Target, a predicted transcriptional regulator from Eubacteriales (possibly one domain of it): MIKYDRFWVTMKERGITQYDLYEHYEITRSLLDRLRKNKNIEIFTIDRLCSILHCDIEDIVEHIPDPDEMNNNPKEISEKNSSSSENKKNSL

Starting design, a 67-residue minibinder: MLSEKEFHILLNEYMAEGDKEKFKEAYPEQKEPIRERLKKAKGKEKAALKALLEDWEDALEFFESNS

Predicted starting complex, target first:
């Protein structure tokens, strides 16, 4: 699952406020509401936020492994066997 | 008295910390000065204070729903 808790920390570290985003960077309140609620955010919007905050994607977005990734699961075994193959990059 | 920007910076600190109880305790105290200034504000300042107040209210909703 995807969380944006790091975004708020990065905002504080960079000294950028929600007001700065509205007034100077054309960021909408709707976008900030989606960030608060850990909703779907377009990757190009994440790119804009990185440019504004002078940070990298991992300073905004966090992937939390699903329970099946923490448990014994057949996909993990397949990924190990084909670590250099397209299976790890089999997202379209 | 805090400026509009300083109120946004303070809000940002609460969002980064993520402490629901701390924010809820502070919310009434920080909301009141903003409301008082909004009553006296005109033009662009009024619009900015309305946006500021809405941001504090949205943050309260966030903390109450993300228990």

The target site is mostly helical. It offers aromatic surfaces (Trp8, Tyr19, Tyr22), positive charges (Lys12, Arg29, Arg36), negative charges (Asp5, Asp20, Asp33) and a loop from Gly15 to Thr17. The binder meets it with helices 1 and 3.

All structures and outcomes here are computed, not measured, so real binding may differ. Each mutant is built on and compared with the reference, the best design so far. Mutations always refer to the binder.

What does E13Q/E61K do to the starting design?

Result: It is predicted to impair binding. In the reference, binder Glu13 lies against target Lys12, and Glu61 grazes target Lys37. Removing one negative charge and reversing the other may suit these lysines poorly, but the mutant has no reliable pose to confirm this.

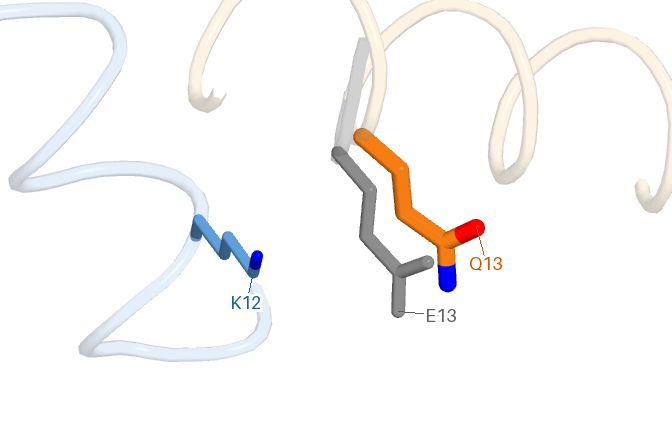
E13Q beside target Lys12, with the old side chain gray, the new one orange and target residues blue. Here and below, any dashes link polar atoms that lie close in one sampled model; the description keeps to bonds found in a majority of the models.

How does N12I/M15T, in helix 1, fare?

Result: Predicted affinity is lower, and the binder's placement is uncertain. Isoleucine's side chain cannot reproduce the hydrogen bond from binder Asn12 to the backbone of target Ile16. Threonine has less reach than Met15, which rests on target Trp8 and Arg36.

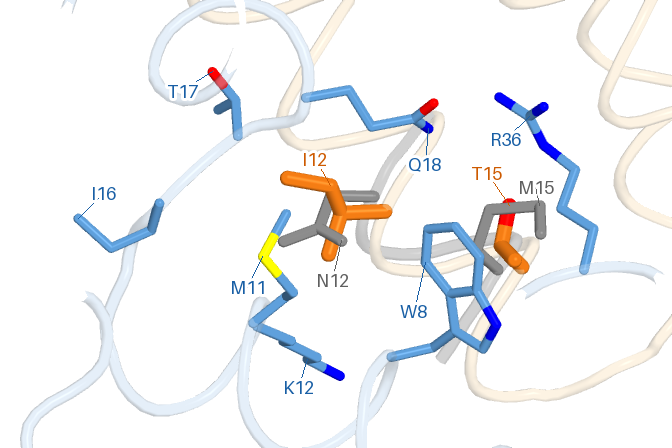
N12I/M15T laid onto the reference pose, with target Trp8, Ile16 and Arg36.

What if the same positions take aromatic rings, in N12F/M15Y?

Result: This is expected to hurt, and no dependable pose emerges. Phenylalanine also lacks Asn12's hydrogen-bonding amide, and a rigid tyrosine may not fit where methionine bends against target Trp8.

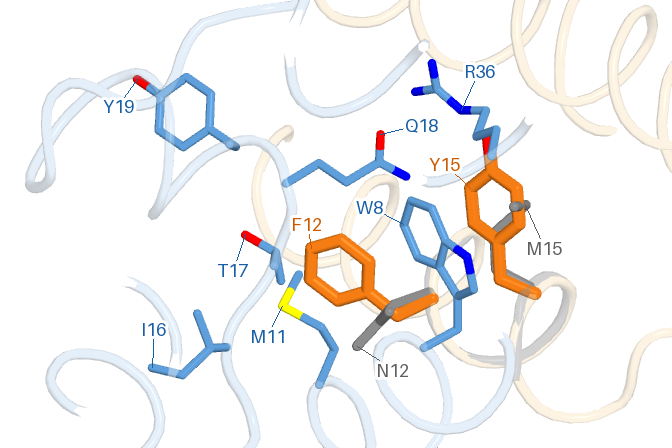
N12F/M15Y laid onto the reference pose, with target Trp8, Ile16 and Arg36.

What follows from M15Q/D55E?

Result: A predicted loss, with the pose unresolved. Glutamine makes binder position 15 more polar. Binder Asp55 packs against and hydrogen-bonds to target Tyr22 and forms a salt bridge with Arg29; glutamate keeps the charge but may carry it too far.

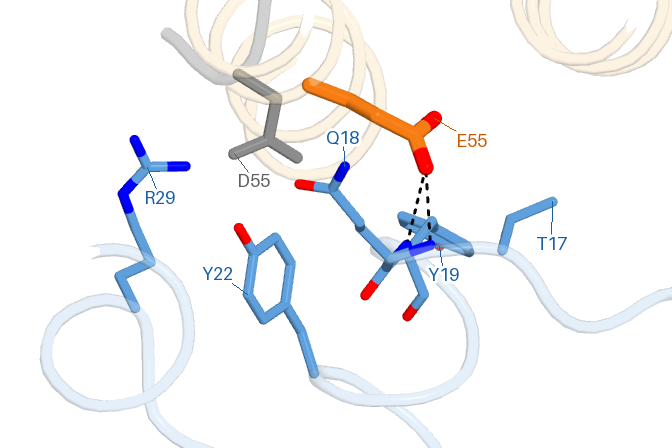
D55E with target Tyr19, Tyr22 and Arg29.

How does H8V/E54W compare?

Result: It is predicted to destabilize the complex, whose arrangement becomes unclear. Valine may cover less of target Thr17 and Tyr19 than binder His8 does, and tryptophan cannot replace Glu54's salt bridge to target Arg29.

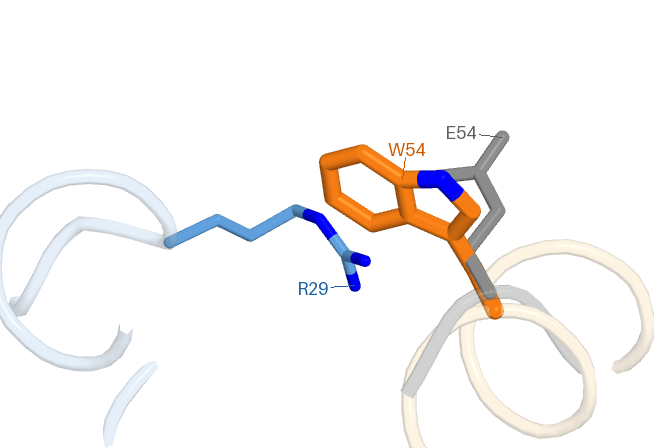
E54W laid onto the reference pose, with target Arg29.

What is the effect of L11Y/M15E?

Result: Predicted affinity drops, and the binder finds no convincing position. Binder Leu11 only brushes target Gln18, so there is little contact to lose, although tyrosine adds bulk. Glutamate at 15 could attract target Arg36 but may be a poor partner for Trp8's ring.

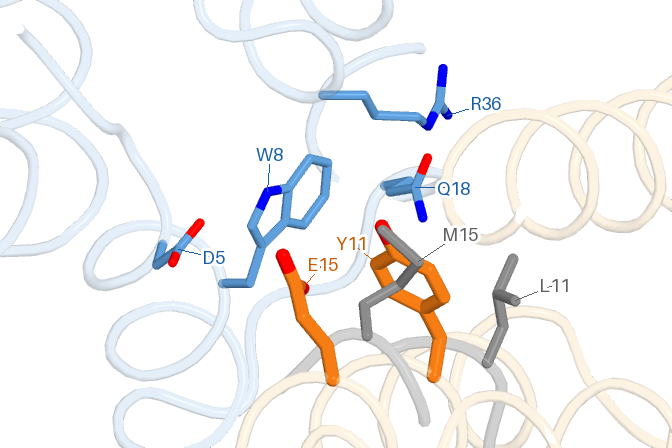
L11Y/M15E laid onto the reference pose, with target Trp8, Gln18 and Arg36.

What happens with N12Y/E13I?

Result: The pair is predicted to impair binding and leaves the pose in doubt. It removes both the binder amide that bonds to target Ile16 and the acid beside target Lys12. Every Asn12 replacement so far is also larger, so crowding is another possible cause.

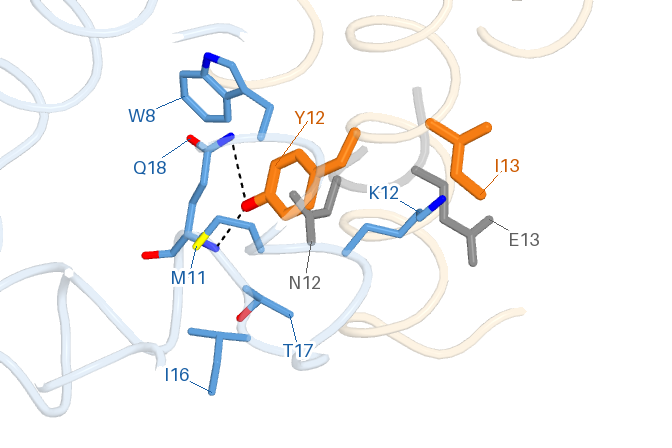
N12Y/E13I with target Lys12, Ile16 and Thr17.

How does the binder respond to H8F/D55Y?

Result: These mutations are expected to hurt, and no trustworthy pose is found. Phenylalanine keeps a ring at binder position 8 but loses histidine's polarity. Tyrosine at 55 gives up the salt bridge to target Arg29 and may crowd target Tyr22.

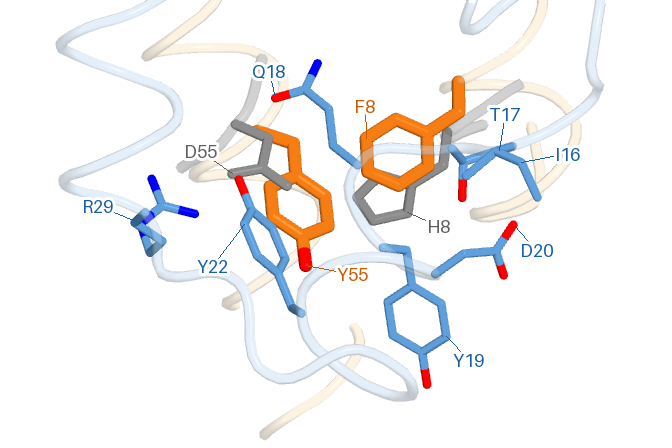
H8F/D55Y laid onto the reference pose, with target Thr17, Tyr19, Tyr22 and Arg29.

What does M15R/F62Y bring?

Result: A predicted loss, without a settled pose. Binder Met15 and Phe62 both touch target Arg36. Arginine at 15 could repel it, whereas tyrosine at 62 merely adds a hydroxyl, though the two effects are not separated.

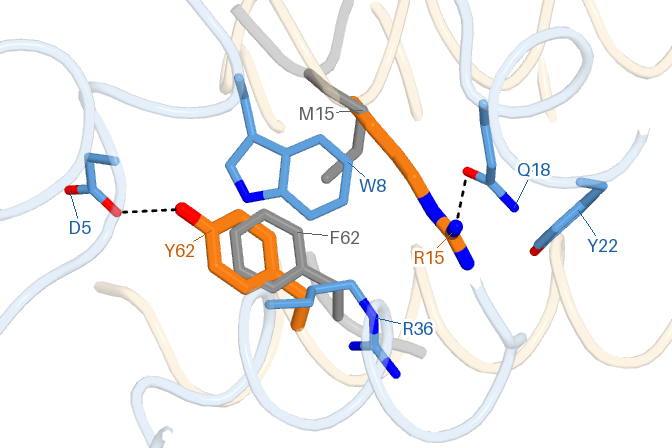
M15R/F62Y with target Asp5, Trp8 and Arg36.

Where does M15F/D55Q leave the design?

Result: Predicted affinity is lower, and the pose is unreliable. Phenylalanine is hydrophobic but stiffer than binder Met15, and glutamine removes Asp55's charge near target Arg29. Methionine's slim, flexible chain may be hard to replace, though it is never mutated alone.

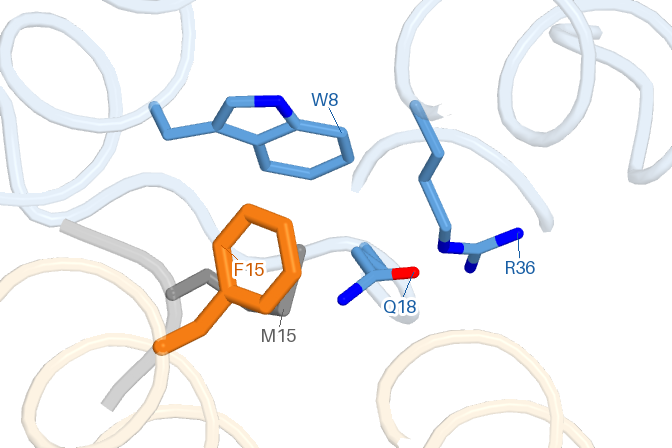
M15F laid onto the reference pose, with target Trp8, Gln18 and Arg36.

What comes of K5R/A51I?

Result: A large predicted gain, and this mutant becomes the reference. Binder Lys5 only skims target Asp20. Arg5 forms a salt bridge with it, lies against target Thr17 and hydrogen-bonds to the backbone of target Gly15, as suits arginine's broad, donor-rich tip.

In helix 3, Ile51 lays a larger hydrophobic side chain on target Tyr19 and Tyr22, and binder Ala48 now meets Tyr19 too. The backbone hydrogen bonds from binder positions 51 and 54 to target Arg29 disappear. The new contacts apparently outweigh them, though each mutation's share is unknown.

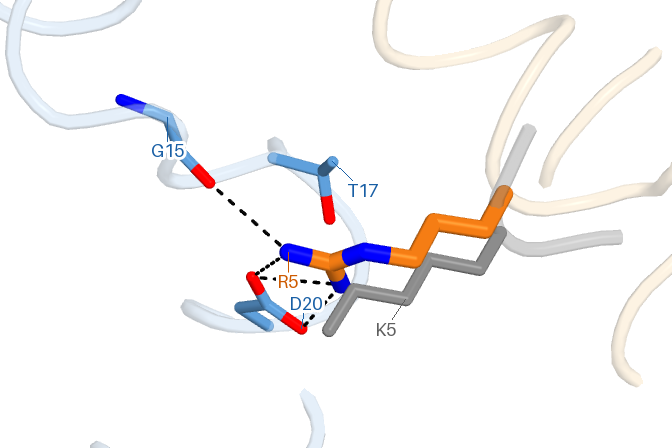
K5R with target Gly15, Thr17 and Asp20.

With Arg5 and Ile51 in place, what does L11I/D58E do?

Result: It is predicted to destabilize the complex greatly. Binder Ile11 grazes target Gln18 as leucine does. Glu58 keeps Asp58's salt bridges to target Arg29 and Arg36 and adds packing against Arg36. These contacts do not explain the loss.

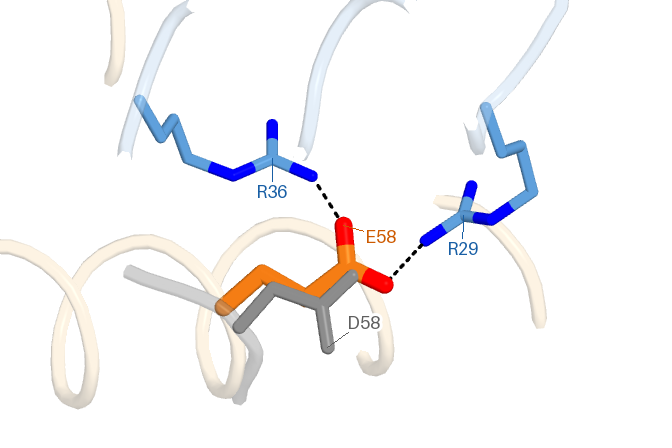
D58E with target Arg29 and Arg36.

How does D58L/F62Y fare?

Result: It is predicted to improve binding, and both mutations join the reference. Binder Asp58 pairs with target Arg29 and Arg36 but also sits near the like charge of target Asp33. Leu58 gives up the salt bridges and packs against Arg36, perhaps relieving repulsion. Tyr62 rests on Arg36 as phenylalanine did.

Nearby, binder Asp55 gains a salt bridge to target Arg36 and Ile51 reaches target Arg29, while Met15 loses touch with Arg36. F62Y also appears in the earlier predicted loss with M15R, so its own contribution is unclear.

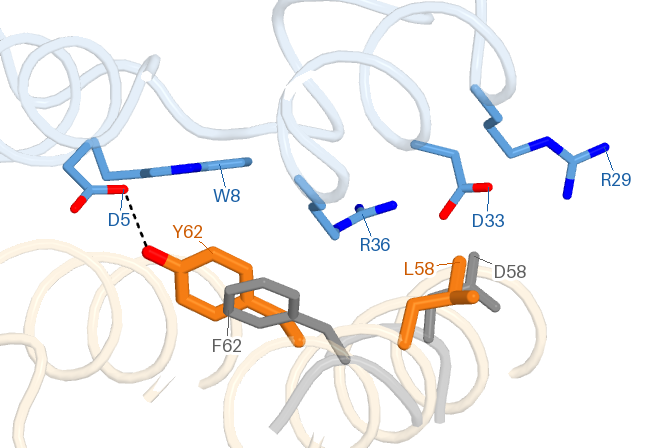
D58L/F62Y with target Arg29, Asp33 and Arg36.

What is the outcome of R5Y/E54Y?

Result: Predicted affinity is far lower, with no credible pose. Tyrosines can preserve neither binder Arg5's salt bridge to target Asp20 nor Glu54's to target Arg29. Losing charge pairs on both helices is a plausible cause.

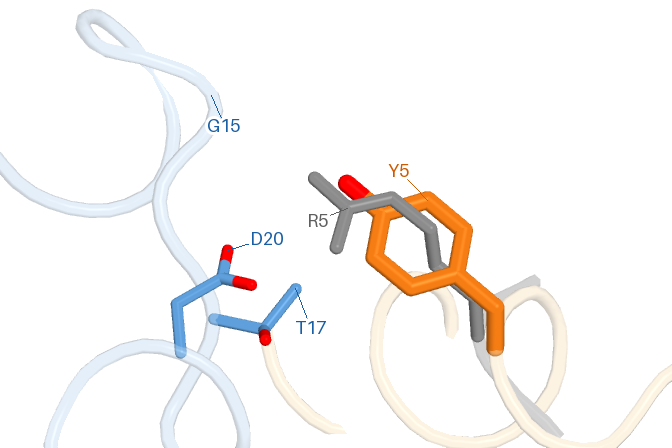
R5Y with target Gly15, Thr17 and Asp20.

What about A16L/D55P?

Result: This is expected to hurt badly, and the binder's placement is undetermined. Binder Ala16 sits against target Val9 and Lys12, where leucine may lack room. Proline cannot make Asp55's hydrogen bond to target Tyr22 or its salt bridge to Arg36, and may distort helix 3.

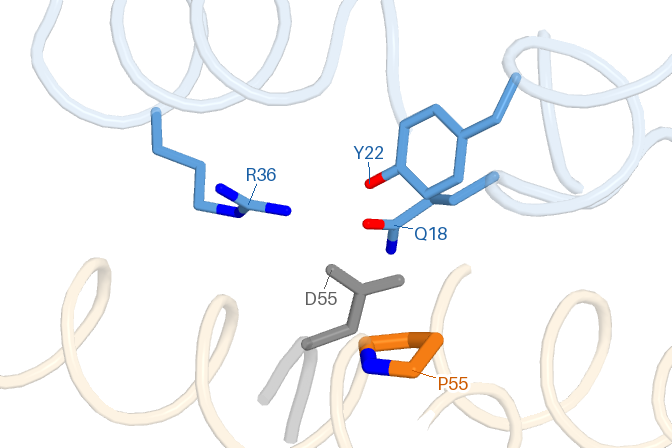
D55P laid onto the reference pose, with target Gln18, Tyr22 and Arg36.

What does I9L/A48K change?

Result: It is predicted to stabilize the complex and becomes the reference. Binder Leu9 keeps isoleucine's contact with target Thr17 and also reaches Gly15, suggesting a closer fit to the loop. Lys48 lies against target Tyr19 as alanine did, and binder Asn12 now touches target Lys12. Neither mutation is tested alone.

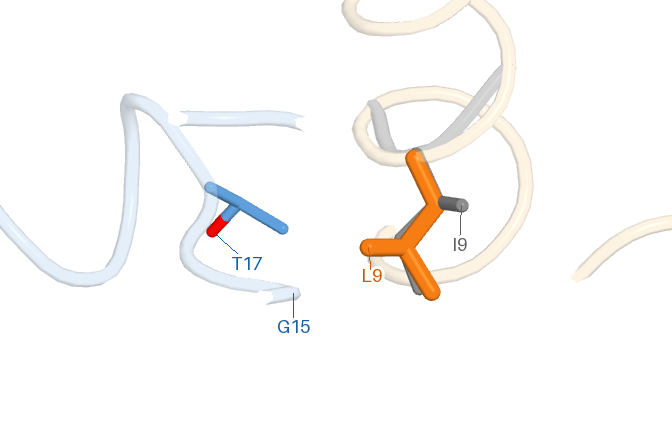
I9L with target Gly15 and Thr17.

The best design overall carries K5R/I9L/A48K/A51I/D58L/F62Y. Its predicted binding is far better than the starting design's, and its interface is modelled with confidence.

Final sequence: MLSEREFHLLLNEYMAEGDKEKFKEAYPEQKEPIRERLKKAKGKEKAKLKILLEDWELALEYFESNS

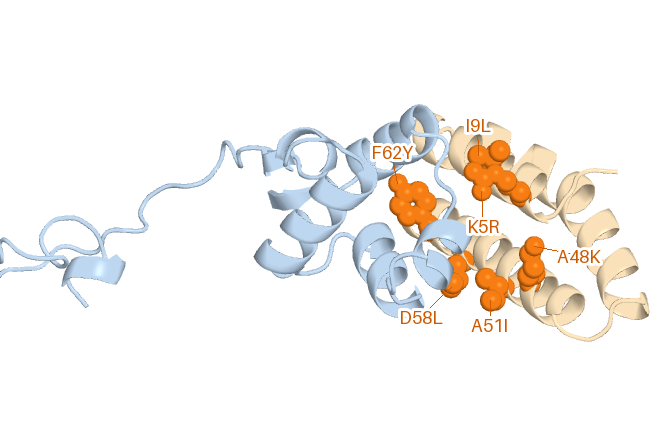
The final complex, with the target pale blue, the binder pale orange and side chains that differ from the start as orange spheres.

What does this target want from a binder? On helix 1, the predictions favor arginine at 5 to engage target Asp20 and the loop, with His8 and Leu9 against target Thr17. They also favor retaining Asn12 for the backbone of target Ile16, Glu13 beside target Lys12, flexible Met15 on target Trp8 and Arg36, and small Ala16 against target Val9.

On helix 3, they favor hydrophobic Ile51 on target Tyr19 and Tyr22, with Lys48 alongside. Glu54 supplies the salt bridge to target Arg29, and short, acidic Asp55 the hydrogen bond to target Tyr22. Leucine at 58 and an aromatic ring at 62 cover target Arg36.

The predictions disfavor larger, less polar residues at binder position 12, any tested replacement of Met15 or Asp55, and aromatic rings in place of Arg5 or Glu54. An acid at 58 also looks less suitable than leucine, despite the neighboring target arginines. Because every mutation comes with a partner, these preferences are inferences from pairs.